Q: The target is a Streptomyces tail assembly chaperone: MAEALRDGRGGILGLVRLLSEYGEAVEADLRETYGVRLGDLFARDAGGRPLLTWRELSSYVRQLPARARTRLAMGETDGVWGLQEHLQALTIDELRVANWQRANEGVKQSKQTKPPAPLTRPGVGRGRDKNSPERIAKRKAALERAADRRRAIAAGEIT

The starting design is a 94-residue minibinder: MSEEELEELFEEDDDELQQEFFKALRKLAEEFEEEEEKLREEFGDDDDDDDDDELEEAIEEIEEQIEERLDDIKEEMFEARYEAYLERLEELED

In silico complex, binder last:
Amino acid sequence: MAEALRDGRGGILGLVRLLSEYGEAVEADLRETYGVRLGDLFARDAGGRPLLTWRELSSYVRQLPARARTRLAMGETDGVWGLQEHLQALTIDELRVANWQRANEGVKQSKQTKPPAPLTRPGVGRGRDKNSPERIAKRKAALERAADRRRAIAAGEIT
Amino acid sequence: MSEEELEELFEEDDDELQQEFFKALRKLAEEFEEEEEKLREEFGDDDDDDDDDELEEAIEEIEEQIEERLDDIKEEMFEARYEAYLERLEELED
Repeated sequence: MAEALRDGRGGILGLVRLLSEYGEAVEADLRETYGVRLGDLFARDAGGRPLLTWRELSSYVRQLPARARTRLAMGETDGVWGLQEHLQALTIDELRVANWQRANEGVKQSKQTKPPAPLTRPGVGRGRDKNSPERIAKRKAALERAADRRRAIAAGEIT
Repeated sequence: MSEEELEELFEEDDDELQQEFFKALRKLAEEFEEEEEKLREEFGDDDDDDDDDELEEAIEEIEEQIEERLDDIKEEMFEARYEAYLERLEELED
């Protein structure tokens, strides 16, 4: 499981996009976490070796802590809460249920209020939203392109 | 000119080079984002597309071009930094 490697598909392109959009956040995180500057990419030590390589940069960025500016700017909030925060959320959930039970004690079931929902936690619902309007539009466009291609092939317009 | 003033000028030069680096990366990302979008439209890189192998090959070719462009940018930035360093040292020799 830990070896589900990306086959390098978003590696260098992903790093370029990250730096182009979040370069200042990356710079701040590198300085804070590793004591490294982005300018080290185009500097050399006394032996002529680069001070920072693309591979080192990629590794540093992948290993940034969960609360890093870069991760938060990208919307990656899964690891922002530690065990203590999760336990507090569970405690609050139980208190809300207990209060709901007391408020509805002696009330007919058809007249009871709706039970409270759990507190929203970081990362809940963060998965790919397959039903977002943007995803639906992309899927429809792809199906239309495929249908057009099939029609063009059947008509002998393309091979 | 004092040593403190010279170090401040070097830091300003490095900040300027970093901004040029970010500008070059934004331009590169925009160029290849447009090309990648065309490929996704042609091959339908949504979950329902059955052309994934050809799309993956095309993406790998783009990544190779990006690596070459990045190496060029890195070398250009290194040369620009070295030239700025030499220019500042010549100002000291007044």

How does it sit?

A: All structures and binding changes here are computed rather than measured. Two binder helices cover a largely hydrophobic surface. From helix 1, F21 meets target L41, F42 and W54, with F22 and L25 alongside. From helix 2, I66 and L70 cover target I12, while M77, F78 and R81 gather around target F42. This design is our first template, the running best on which variants are built.

Q: What do F22Y, L25Y and D45G do together?

A: They bring a large predicted loss. In the template, F22 rests against target G23 and L38, L25 against target V16 and L19, and loop residue D45 pairs with target R9. The variant cannot be placed reliably. The tyrosines may crowd the interface, but no single replacement can be blamed.

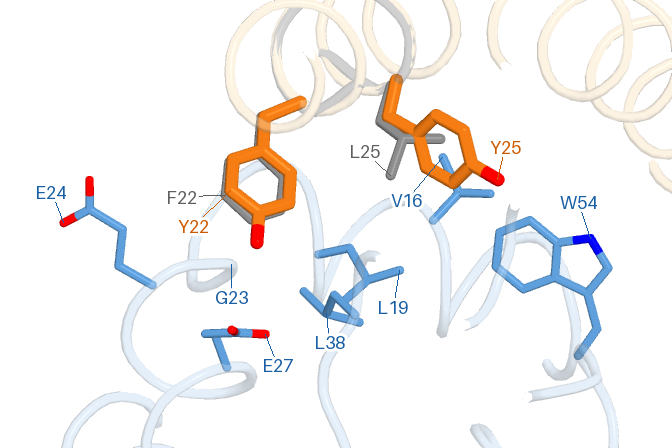
F22Y and L25Y overlaid on the earlier pose, with old side chains gray, new ones orange and target residues, including V16, L19, G23 and L38, blue. Throughout, dashed lines are the polar contacts of just the one model drawn; the description keeps to bonds found in a majority of the models.

Q: What about L17Y, L55Y and K74M?

A: This variant is a poorer predicted binder. On helix 2, K74 only grazes the patch around target L41 and W54; methionine settles against both, and the binder shifts. Positions 17 and 55 make no lasting contact before or after, so the contacts leave the loss unexplained.

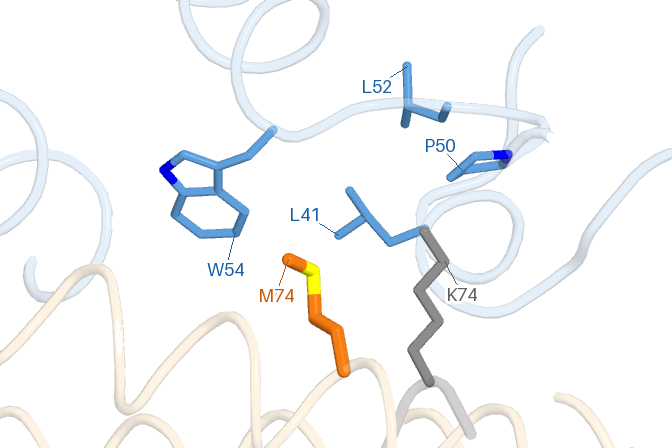
K74M beside target L41, P50, L52 and W54.

Q: And F22H with L70K?

A: Predicted binding is sharply reduced, and no dependable pose emerges. Template L70 lies against target I12, V16 and W54, where a charge is probably costly to bury. Histidine may also weaken the packing F22 provides.

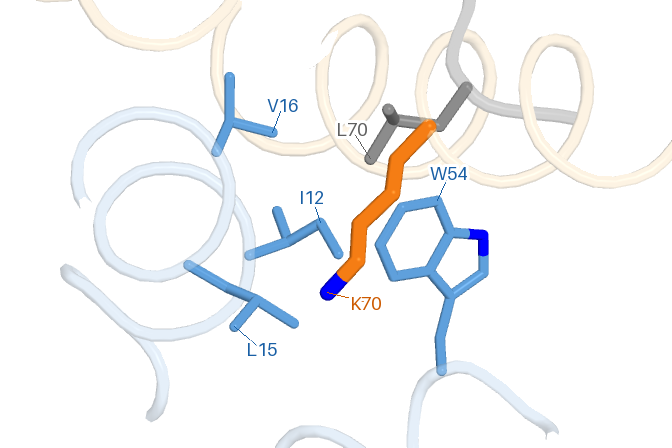
L70K overlaid on the earlier pose, near target I12, L15, V16 and W54.

Q: What does K74Q do alone?

A: It gives a predicted gain and becomes the template. The pose adjusts, and glutamine hydrogen-bonds to the target's L41 backbone and to W54, also resting against that ring. A neutral amide seems to satisfy polar groups that the loosely held lysine does not.

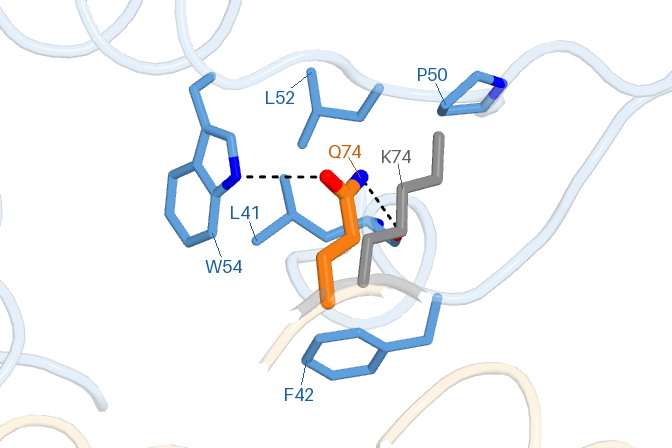
K74Q among target L41, F42, P50, L52 and W54.

Q: How do Q18L, E67M and F78Y fare?

A: Predicted binding is improved, and all three enter the template. In a shifted pose, L18 on helix 1 keeps target L38 and adds E27. On helix 2, M67 keeps target I12 and adds W54, while Y78 retains target F42 and R44. Nonpolar side chains at 18 and 67 plausibly suit this greasy surface, though their effects are not separated.

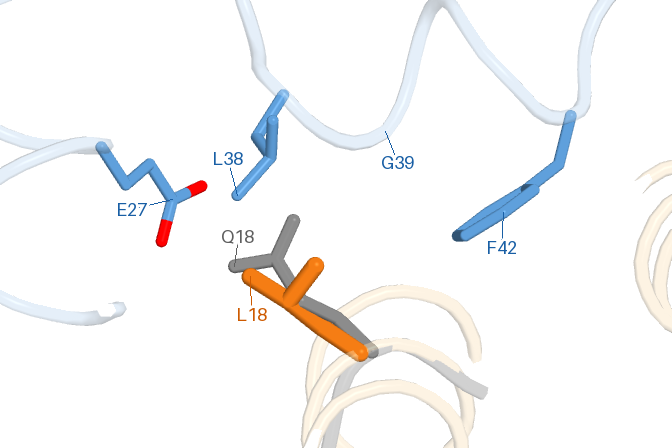
Q18L near target E27, L38, G39 and F42.

Q: What about E33F, E56D and E63Q?

A: Predicted binding is about unchanged, so the template stays. D56 gains a salt bridge to target R9, and Q63 hydrogen-bonds to that residue's backbone. However, F33 trades a salt bridge with target R17 for packing, and binder Q19 loses its bond to target E24. These changes may cancel.

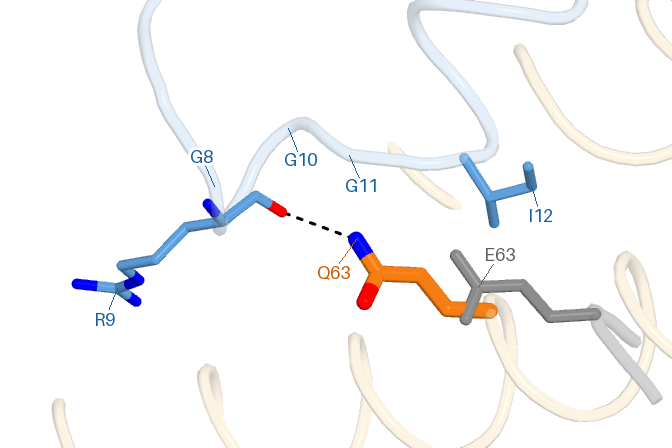
E63Q beside target R9, G10 and I12.

Q: And M77V?

A: There is no clear predicted gain or loss. Valine still reaches target F42 from helix 2, suggesting that methionine's length is unnecessary here.

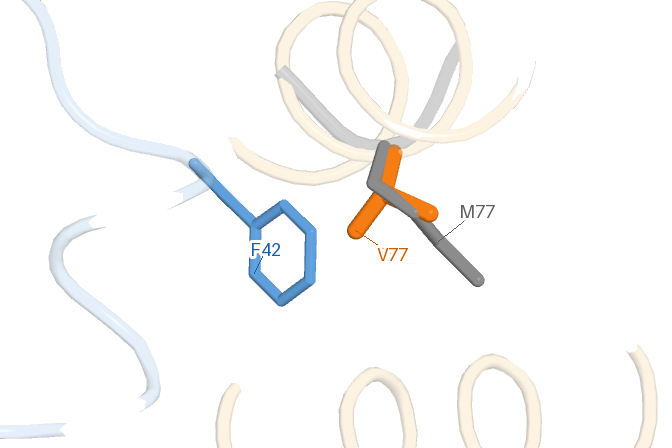
M77V beside target F42.

Q: What comes of D45E with M67F?

A: The prediction stays level. F67 keeps target I12 but lacks methionine's contact with target W54, while loop residue 45, previously free, only brushes target R145. As the binder shifts, its L18 reaches target F42, perhaps compensating.

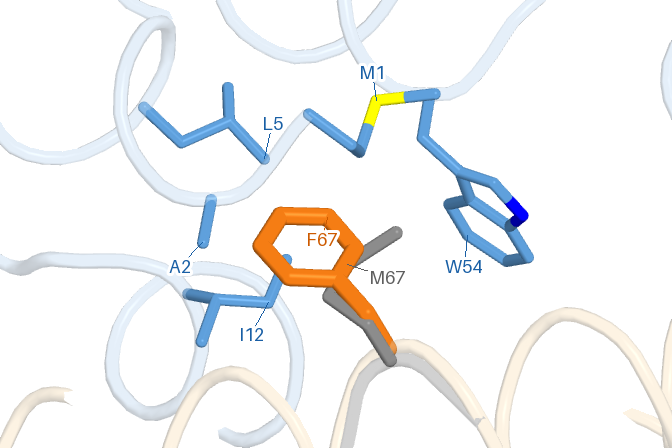
M67F near target L5, I12 and W54, with the old binder overlaid on the new pose.

Q: How about E36V, G44I and E75D?

A: The variant is a comparable predicted binder. Helix 1 position 36, without a stable partner in this template, now touches target L13. Loop position 44 stays unengaged, and D75 preserves the salt bridge to target R44.

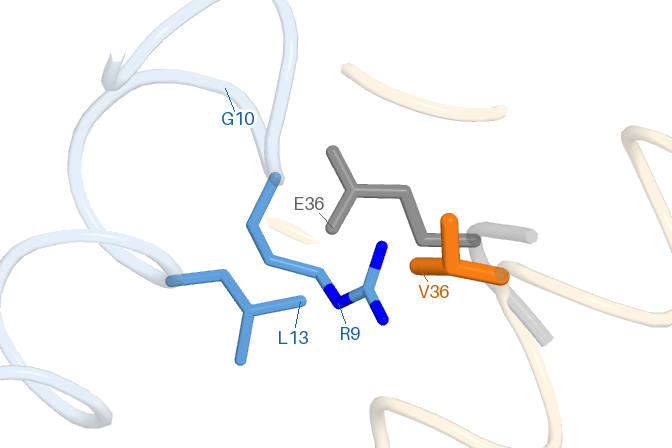
E36V near target R9, G10 and L13.

Q: And E36H with E56Y?

A: Predicted binding holds steady. The rings find the start of the target chain, H36 at L5 and Y56 at M1, while binder E63 slips off target R9. New contacts need not mean a net gain.

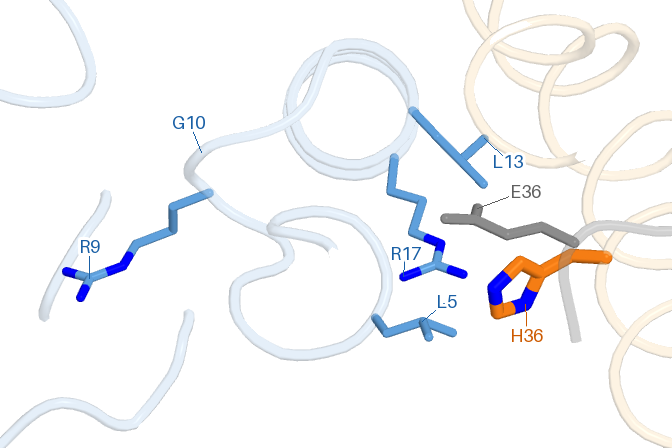
E36H near target L5, R9, L13 and R17.

Q: What does Q19R do?

A: It leaves predicted binding much the same. Q19 on helix 1 hydrogen-bonds to target E24, whereas arginine finds no stable partner despite its complementary charge. That bond appears dispensable.

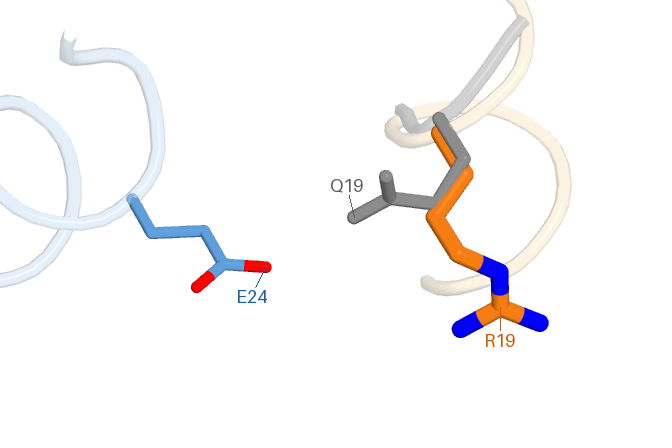
Q19R near target E24.

Q: What about L25M and F32I?

A: This variant is a better predicted binder and becomes the template. On helix 1, M25 keeps target L19 and adds S20, while I32 keeps target L13 and adds V16. Binder F21 also gains target L19, and binder I62 gains target L13. Flexible methionine and smaller isoleucine may let the helices nest more closely, but the credit belongs to the pair.

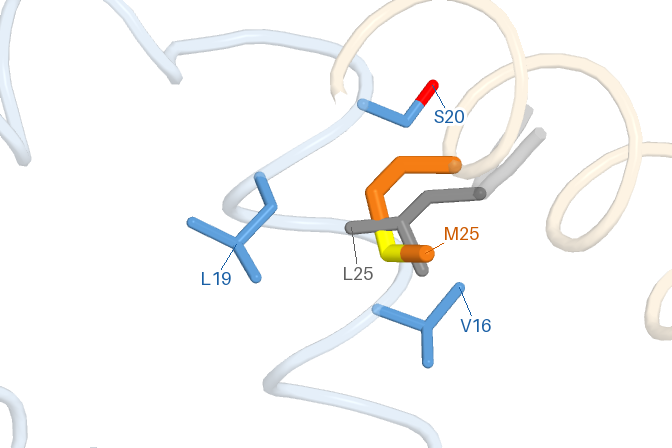
L25M beside target V16, L19 and S20.

Q: How do D14L and I66V fare?

A: Predicted binding is essentially unchanged. L14 newly touches target G39, and V66 meets target L13 as isoleucine does. Salt bridges appear elsewhere, but binder L18 and Q19 lose target E27 and E24 respectively, possibly offsetting them.

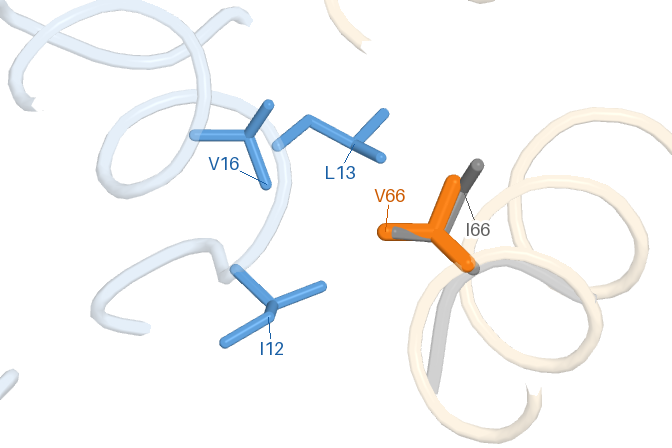
I66V near target I12, L13 and V16, with the old binder overlaid on the new pose.

Q: And I59F?

A: It makes little predicted difference. On helix 2, isoleucine skims target L13, while phenylalanine leans on target R9 in a shifted pose, apparently an even exchange.

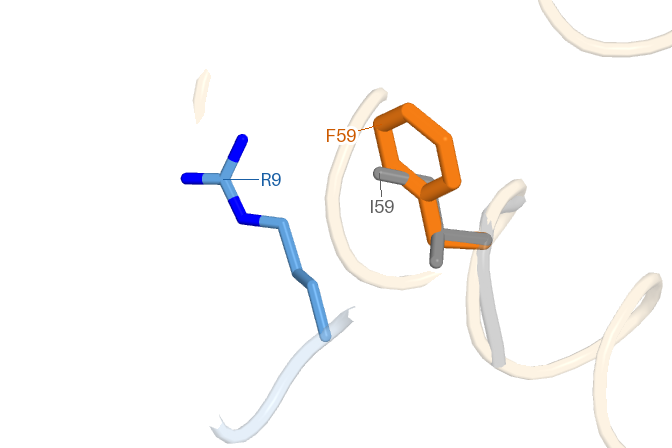
I59F beside target R9, with the old binder overlaid on the new pose.

Q: What does E87K do?

A: Predicted binding stays about where it is. The pose moves, but neither side chain engages the target from this spot late in helix 2, which probably explains why charge reversal is tolerated.

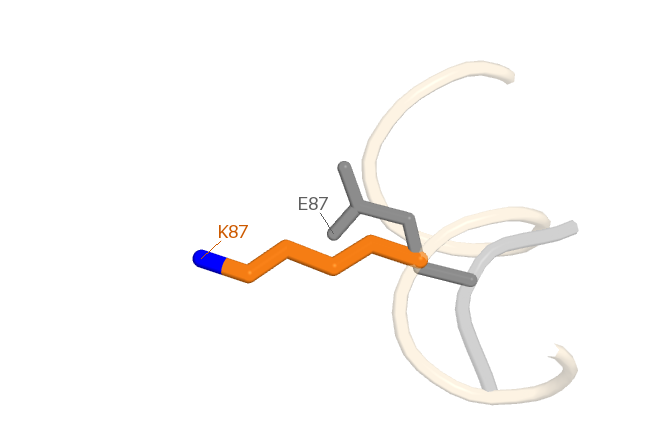
E87K, with no target residue close enough to draw.

Q: How about Q65A?

A: The result is a similar predicted binder. Neither glutamine nor alanine holds a target contact at this helix 2 position.

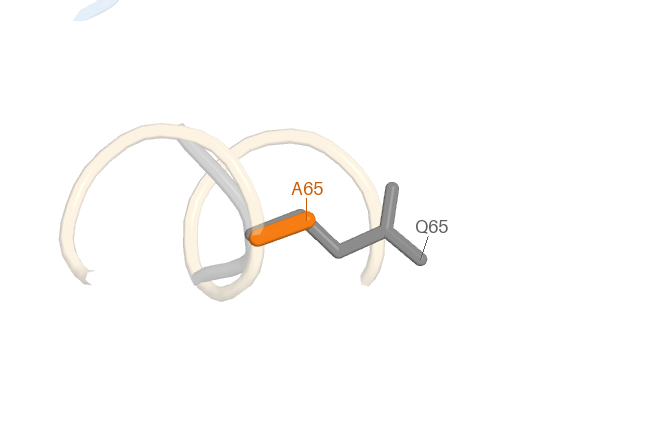
Q65A with the old binder overlaid on the new pose and no target residue nearby.

Q: What comes of F21Y, E63T and Q74T?

A: They bring a predicted loss, so the template stands. Y21 keeps target L41, F42 and W54 but loses L19 and L38. T63 leaves target I12 and L13 for R9. T74 lacks glutamine's hydrogen bonds to target W54 and the L41 and L52 backbones, probably because it is too short. Any of these could contribute.

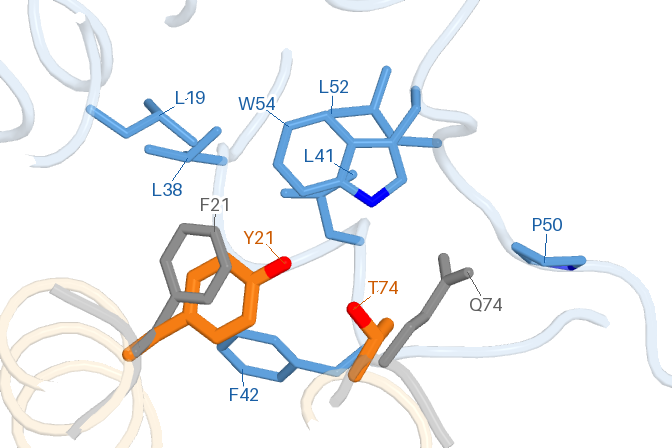
F21Y and Q74T among target L19, L38, L41, F42, L52 and W54.

Q: Which design is best overall?

A: It carries Q18L, L25M, F32I, E67M, K74Q and F78Y, and is a far better predicted binder than the start, with a confidently modelled interface: MSEEELEELFEEDDDELLQEFFKAMRKLAEEIEEEEEKLREEFGDDDDDDDDDELEEAIEEIEEQIMERLDDIQEEMYEARYEAYLERLEELED

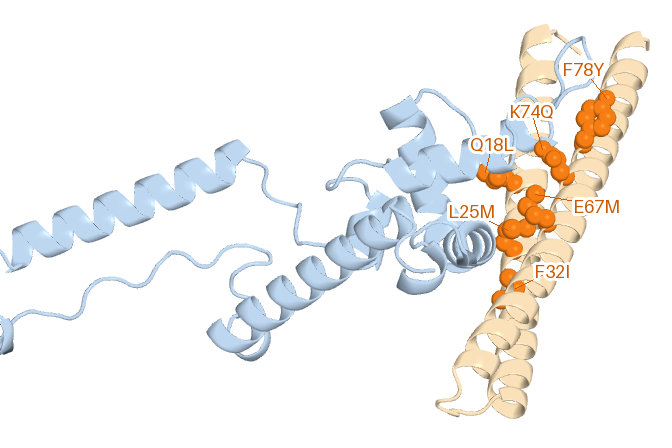
The final complex, with the target pale blue, the binder pale orange and side chains differing from the start as orange spheres.

Q: What does this target want from a binder?

A: The predictions favor aliphatic side chains along the target helix bearing I12, L13, V16 and L19, supplied by binder M25, I32, M67 and L70. Around target L38, F42 and W54, they favor binder L18 and aromatic rings at 21, 22 and 78. The clearest single preference is glutamine at 74, whose amide reaches target W54 and the nearby backbone.

They disfavor variants with more polar rings at 21 or 22, tyrosine at 25, lysine at 70, or methionine or threonine at 74, although each comes with other replacements. Extra peripheral contacts and salt bridges offer little predicted benefit.